Student: The target is a bacterial gamma-butyrobetaine hydroxylase-like N-terminal domain-containing protein: MAPDPRVYPSDIGPSEDERNLRVVWGDGVVSEYDPRSLRILCPCAGCVDEMTGERTLKAETVERGVYPTAIHYVGQYALQFVWSDGHSTGLYTFEYLREIWDRSVHEA

The starting design is an antibody Fv: VH: QVQLVQSGAEVKKPGASVKVSCKASGYTSTDRTRHWVRQAPGQGLEWMGRISLRSWPIKYAPRLQDRVTMTRDTSTSTVYMELSSLRSEDTAVYYCARRGKGSMKYWGQGTTVTVSS VL: DVVMTQSPLSLPVTLGQPASISCKSSQSLLLGDGKTLLNWFQQRPGQSPRRLIYEASNRDSGVPDRFSGSGSGTDFTLKISRVEAEDVGVYYCMQSTYFPDTFGQGTRLEIK

Modelled complex:
Amino acid sequence: MAPDPRVYPSDIGPSEDERNLRVVWGDGVVSEYDPRSLRILCPCAGCVDEMTGERTLKAETVERGVYPTAIHYVGQYALQFVWSDGHSTGLYTFEYLREIWDRSVHEA
Amino acid sequence: QVQLVQSGAEVKKPGASVKVSCKASGYTSTDRTRHWVRQAPGQGLEWMGRISLRSWPIKYAPRLQDRVTMTRDTSTSTVYMELSSLRSEDTAVYYCARRGKGSMKYWGQGTTVTVSS
Amino acid sequence: DVVMTQSPLSLPVTLGQPASISCKSSQSLLLGDGKTLLNWFQQRPGQSPRRLIYEASNRDSGVPDRFSGSGSGTDFTLKISRVEAEDVGVYYCMQSTYFPDTFGQGTRLEIK
């Protein structure tokens, strides 16, 4: 079973200035995510309504300086962030991370 | 200027562990990712892993991942590399290096670890 | 793992003459953001490695202009336009485009 290179991270680490999460995908795409944007996009049930899919977390309530205090691999398919505001319930699948990036590039 | 100062030389017996420290100082941010690279006598360079003083994931070279542990102390801008179950082939100079523009711009002085019975 | 292959492994050079070291990667190091994270290091006898070149062709400050890096994709070259006695040592290429970071085997430059 060959993993889809578009959603397979061949490297996960800090950006050049060490402010953002940087992912190199198996297809050679490079994505970067600023911490606050990731926090706003937390996919957990406290931040997204499970029935409607609408985001219940209000962006203005998220501190401008929010950052991860820890990042854990979950299996071989996701990351868990522990945020400086105490939030840690979101599971960011690699597919979701790629979706976030693809959506942002589409706007450009 | 960025300086990386490593702990002193170590002599260990097979089966022991060694922990090497790397403290950074200088004008630039001490938040930059550090790498550990080792060099056995007369041999080339071997990448061992990287660690950030921020919360980014720690990455270990696959060949060493079951024996190497990297930790950090952000208050002192110090990272540590611990290698367990030492063997004679682990005899090497262990270097700490730090990112600048691009990878591994700044290098420590090296720490000689000798594993002998 | 990306394999980095250097040639030659031993390079005797007459003082004042040019030297050229090849580094080939087992896969393209060009990323979608246009960067090629290929580095060159010099290690003089008894010293720590010193970076000479980053991102394939950018010379670090303090590195003499007789050193230059070039190449793209899978083929890279470090050139020394006029070898000086202080250039004796081992030269390594290294890629940091893909996990894990990998070094070439090294090229030992000697004055002959």

How does it sit on the target?

Tutor: Every structure and outcome here comes from prediction, not measurement. Binder residues are marked HC (heavy chain) or LC (light chain) and numbered sequentially along each; unmarked residues are the target's.

HC Arg32, HC Thr33 and HC Arg99 hold an acidic loop bearing Glu16 and Glu18. HC Arg50 pairs with Asp11, while HC residues 55 to 57 lie against the stretch from Pro68 to Tyr73. The light chain covers Val24 and Val30.

Student: What is the verdict on LC D33M: tighter, looser or the same?

Tutor: Far looser, by prediction. LC Asp33 forms a salt bridge with Arg22 and touches Val30. Methionine removes the charge, which may matter, but the variant has no reliable modelled placement, so the cause is uncertain.

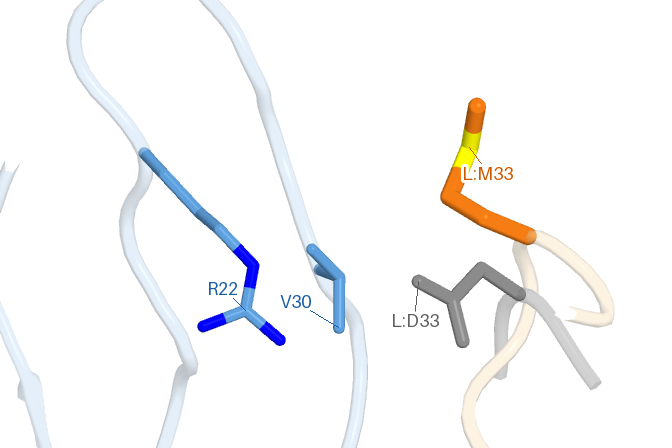
LC D33M beside Arg22 and Val30, with the old side chain gray, the new one orange and target residues blue. The close-ups each come from a single predicted structure, whose polar contacts are dashed; the text goes by what most predictions agree on, which may be fewer bonds.

Student: If the starting design acquires HC T33N, which way does binding move?

Tutor: Sharply downward, the prediction says. HC Thr33 hydrogen-bonds to Glu18 through both backbone and side chain, whereas asparagine yields no trustworthy complex. Being polar is apparently not enough here.

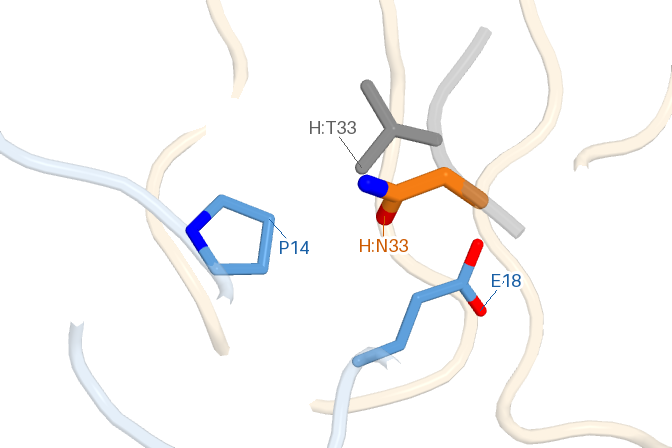
HC T33N beside Pro14 and Glu18.

Student: How would you characterise HC S55F together with HC P57F?

Tutor: Favourable: predicted binding improves, and both changes carry forward. HC Ser55 hydrogen-bonds to the Pro68 backbone; phenylalanine instead rests against Arg19, Asn20, Pro35, Pro68 and Ile71. HC Phe57 keeps proline's contacts with Ile71 and Tyr73 and adds Ile12 and Gly13. Nearby, HC Lys59 gains a salt bridge with Asp11, while HC Trp56 loses hold of Pro14, Glu18 and Arg19. The rings probably bury more nonpolar surface, though neither can be credited alone.

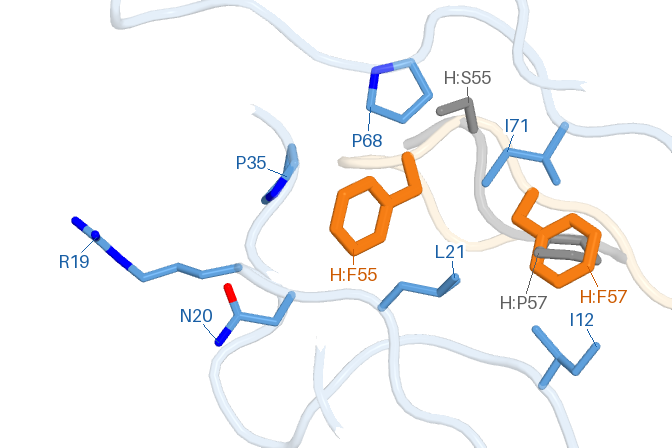
HC S55F and HC P57F among Ile12, Arg19, Asn20, Leu21, Pro35, Pro68 and Ile71.

Student: Does adding HC G102L favour or disfavour binding?

Tutor: It favours predicted binding and joins the best design so far. Glycine offers a backbone hydrogen bond to Glu16; leucine lies against Glu16 and Arg22, plausibly covering their hydrocarbon stems. HC Lys101 gains a salt bridge with Glu16, and HC Arg99 meets Pro14. LC Asp33 loses its bridge to Arg22, so that pairing seems dispensable here.

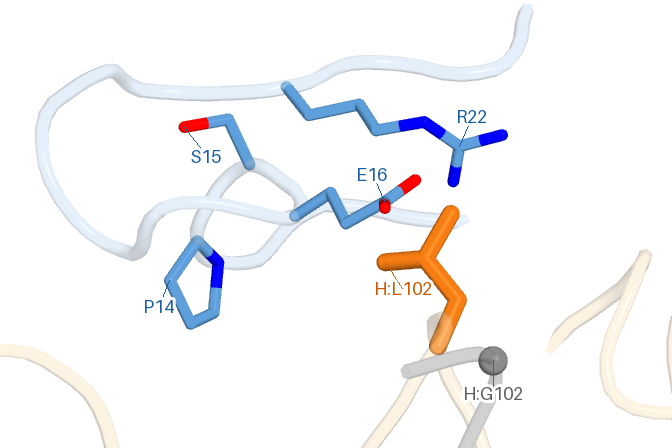
HC G102L beside Pro14, Ser15, Glu16 and Arg22.

Student: Tighter, looser or the same with HC T33M and HC F57K?

Tutor: Much looser, as computed, and no dependable arrangement emerges. Methionine lacks the hydroxyl that bonds to Glu18, and lysine puts a charge where a ring covered Ile12, Ile71 and Tyr73. Either change, or both, could be responsible.

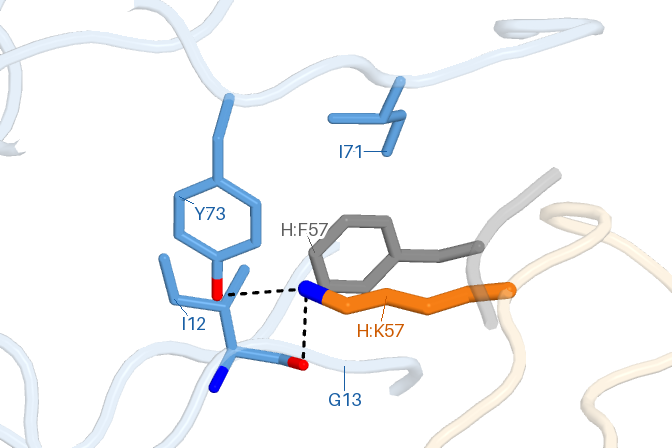
HC F57K beside Ile12, Gly13, Ile71 and Tyr73.

Student: Suppose the best design so far takes HC R32K and HC R50Y. Where does binding go?

Tutor: Downward, in the prediction. HC Lys32 still touches Glu18 but lacks arginine's hydrogen bond to the Glu16 backbone. HC Tyr50 leans on Pro14, giving up the salt bridge with Asp11 and the bond to the Ile12 backbone. HC Lys59 picks up the latter, but HC Phe57 loses Tyr73. The missing polar contacts are a likely cause, though the two changes cannot be separated.

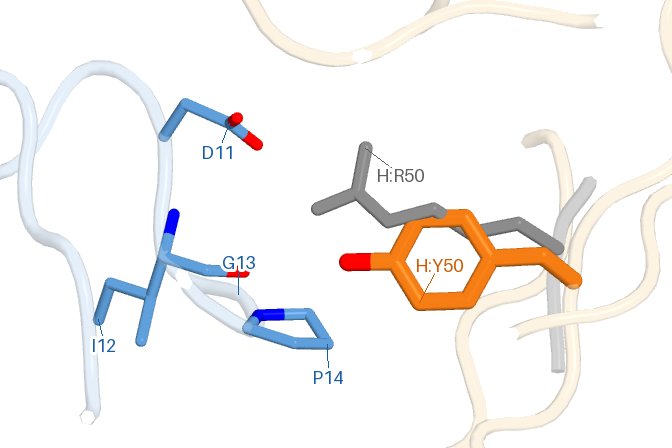
HC R50Y beside Asp11, Ile12, Gly13 and Pro14.

Student: What is the effect of HC T33W?

Tutor: Very unfavourable: predicted binding suffers badly. Threonine's paired bonds to Glu18 give way to a complex too uncertain to read. The large indole may not fit a site suited to a small hydroxyl.

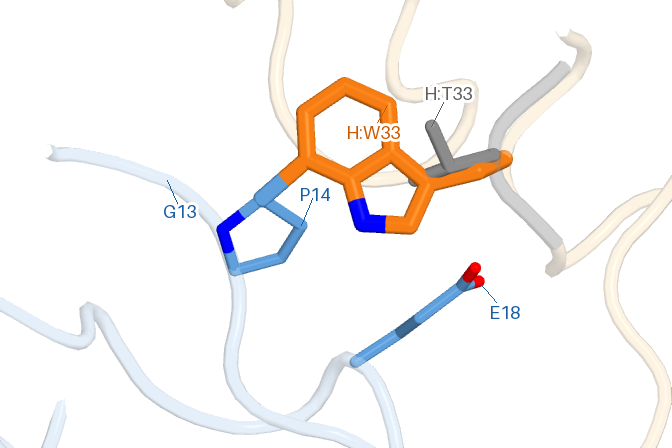
HC T33W beside Gly13, Pro14 and Glu18.

Student: Does HC L102Q favour binding or disfavour it?

Tutor: It disfavours modelled binding, so leucine stays. Glutamine hydrogen-bonds to Glu16 but gives up the packing against Glu16 and Arg22. HC Arg99 also loses Pro14, and HC Lys101 its salt bridge. A new hydrogen bond seems a poor trade for nonpolar contact here.

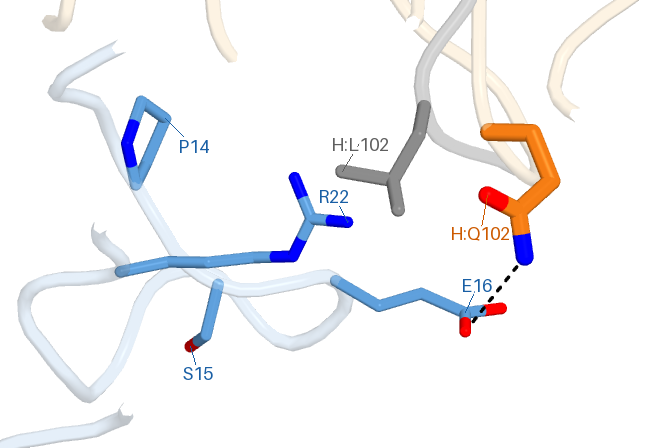
HC L102Q beside Pro14, Ser15, Glu16 and Arg22.

Student: What is your verdict on HC W56N?

Tutor: Tighter, by prediction, and the change is kept. With phenylalanine on either side, HC Trp56 makes only a backbone hydrogen bond with Ile71. Asparagine settles against Ala70, and HC Phe55 gains a backbone bond to that same residue. Trimming an underused ring may let the loop sit closer to the target's strand.

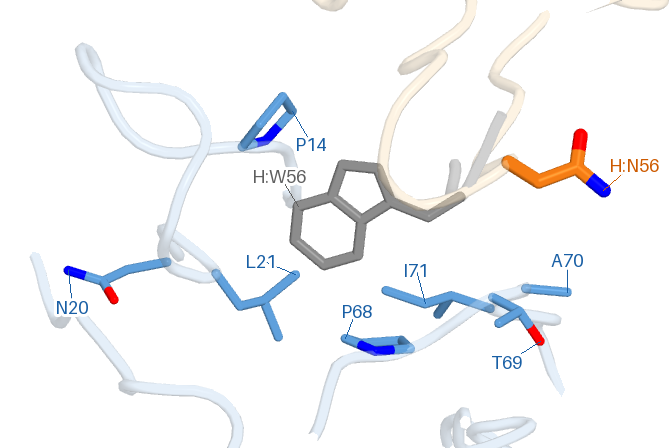
HC W56N among Pro14, Asn20, Leu21 and Pro68 to Ile71.

Student: If that design acquires HC L102W, which way does binding move?

Tutor: Probably nowhere; the prediction stays about flat, and leucine remains. Tryptophan covers Glu16 and Arg22 as leucine does. Glu16 gains a salt bridge with HC Arg32 but loses those with HC Lys101 and LC Lys35, so gains and losses may cancel.

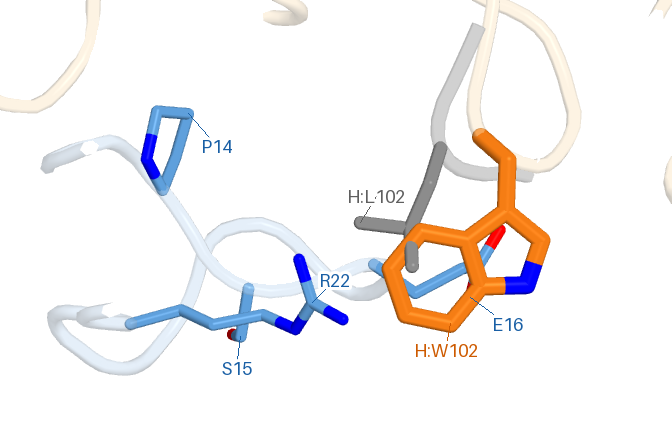
HC L102W beside Pro14, Ser15, Glu16 and Arg22.

Student: How would you characterise HC K101N with LC G32Y?

Tutor: Neutral: computed binding is essentially unaltered, and neither is kept. HC Asn101 replaces the salt bridge to Glu16 with a hydrogen bond. LC Tyr32 retains glycine's backbone bond to Gly28 and adds packing against Gly28 and Val29. The changes may offset each other, or each may matter little.

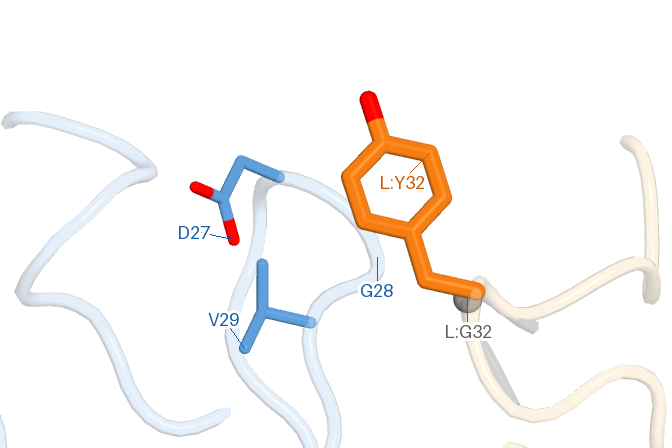
LC G32Y beside Asp27, Gly28 and Val29.

Student: Does HC T33Y favour or disfavour binding?

Tutor: It strongly disfavours predicted binding. Tyrosine keeps the backbone bond to Glu18 and presses against Pro14 and Glu18, but threonine's side-chain hydrogen bond is gone, and contacts around Glu16 rearrange. Tyrosine's hydroxyl presumably lies too far out to substitute. With asparagine and tryptophan also faring badly, threonine's size and geometry both seem important.

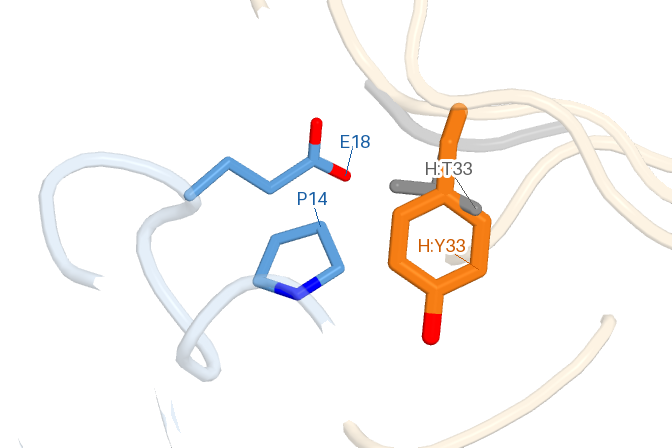
HC T33Y beside Pro14 and Glu18.

Student: Is LC F99I tighter, looser or the same?

Tutor: About the same, as modelled, so phenylalanine stays. Both residues touch Asp11 and make a backbone bond with Ser10, which suggests the ring is optional. Elsewhere, LC Asp33 regains its bridge to Arg22, while HC Lys59 loses its bonds to Asp11 and Tyr73.

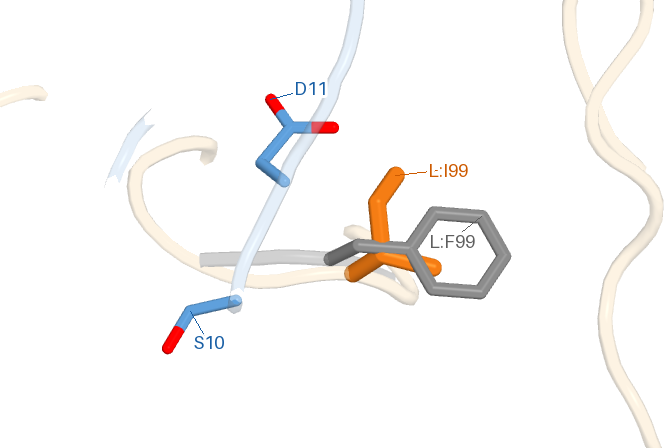
LC F99I beside Ser10 and Asp11.

Student: And where would binding move with HC L102Y?

Tutor: It is expected to stay roughly level, and the change is not carried forward. Tyrosine touches Glu16 and bonds to it through the backbone, but lacks leucine's contact with Arg22. Glu16 again swaps HC Lys101 and LC Lys35 for HC Arg32 as its salt-bridge partner. Several large, mostly nonpolar side chains appear to serve here.

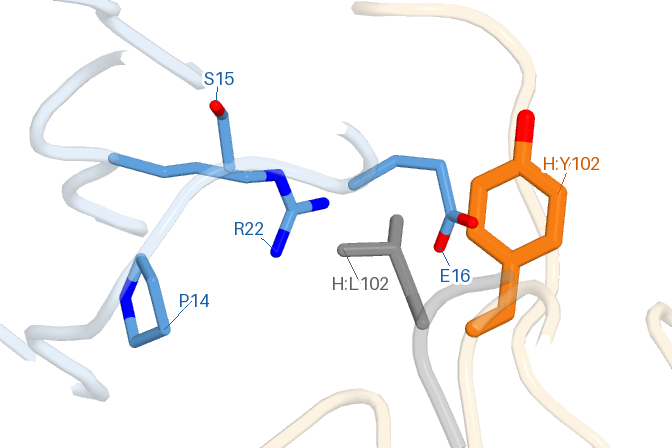
HC L102Y beside Pro14, Ser15, Glu16 and Arg22.

Student: What effect does HC F57W have?

Tutor: An unfavourable one: predicted binding suffers. Tryptophan keeps phenylalanine's contacts with Ile12, Gly13, Ile71 and Tyr73 and also reaches Leu21. However, HC Phe55 loses its backbone bond to Ala70, and HC Asn56 no longer touches that residue. The larger ring may push its neighbours off the strand.

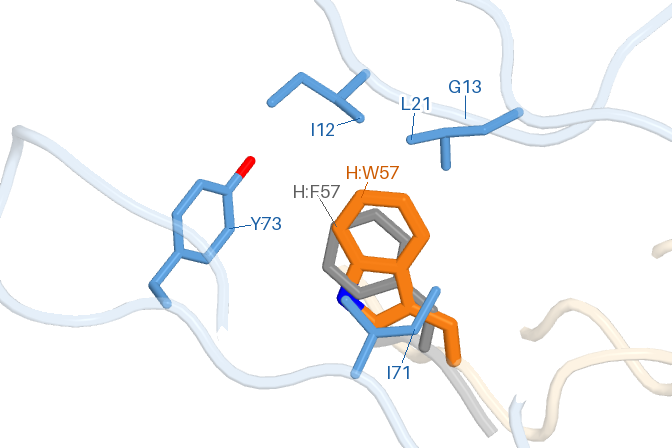
HC F57W among Ile12, Gly13, Leu21, Ile71 and Tyr73.

Student: Which design is best overall?

Tutor: The one carrying HC S55F, HC W56N, HC P57F and HC G102L. It is predicted to bind far better than the start, with a confidently modelled interface: VH: QVQLVQSGAEVKKPGASVKVSCKASGYTSTDRTRHWVRQAPGQGLEWMGRISLRFNFIKYAPRLQDRVTMTRDTSTSTVYMELSSLRSEDTAVYYCARRGKLSMKYWGQGTTVTVSS VL: DVVMTQSPLSLPVTLGQPASISCKSSQSLLLGDGKTLLNWFQQRPGQSPRRLIYEASNRDSGVPDRFSGSGSGTDFTLKISRVEAEDVGVYYCMQSTYFPDTFGQGTRLEIK

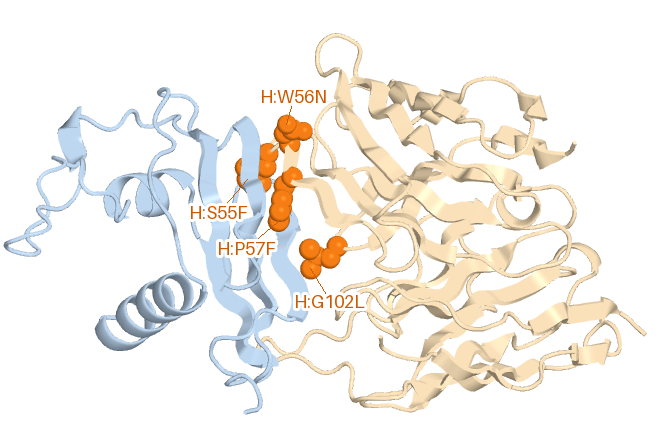
The whole final complex, with the target pale blue, the binder pale orange and side chains that differ from the start as orange spheres.

Student: What does this target want from a binder?

Tutor: The predictions favour threonine at HC 33, bonded to Glu18, and positive partners for the acidic residues, such as HC Arg50 at Asp11 and HC Arg99 at Glu18. Around Ile71, they favour phenylalanines at HC 55 and HC 57, with the smaller asparagine between them. HC 102 does best with leucine or an aromatic ring against Glu16. LC 33 prefers aspartate to methionine, while LC 99 accepts phenylalanine or isoleucine.

They argue against replacing HC Thr33, swapping out HC Arg32 and HC Arg50 together, putting glutamine at HC 102, or crowding the phenylalanine-bearing loop with tryptophan at HC 56 or HC 57.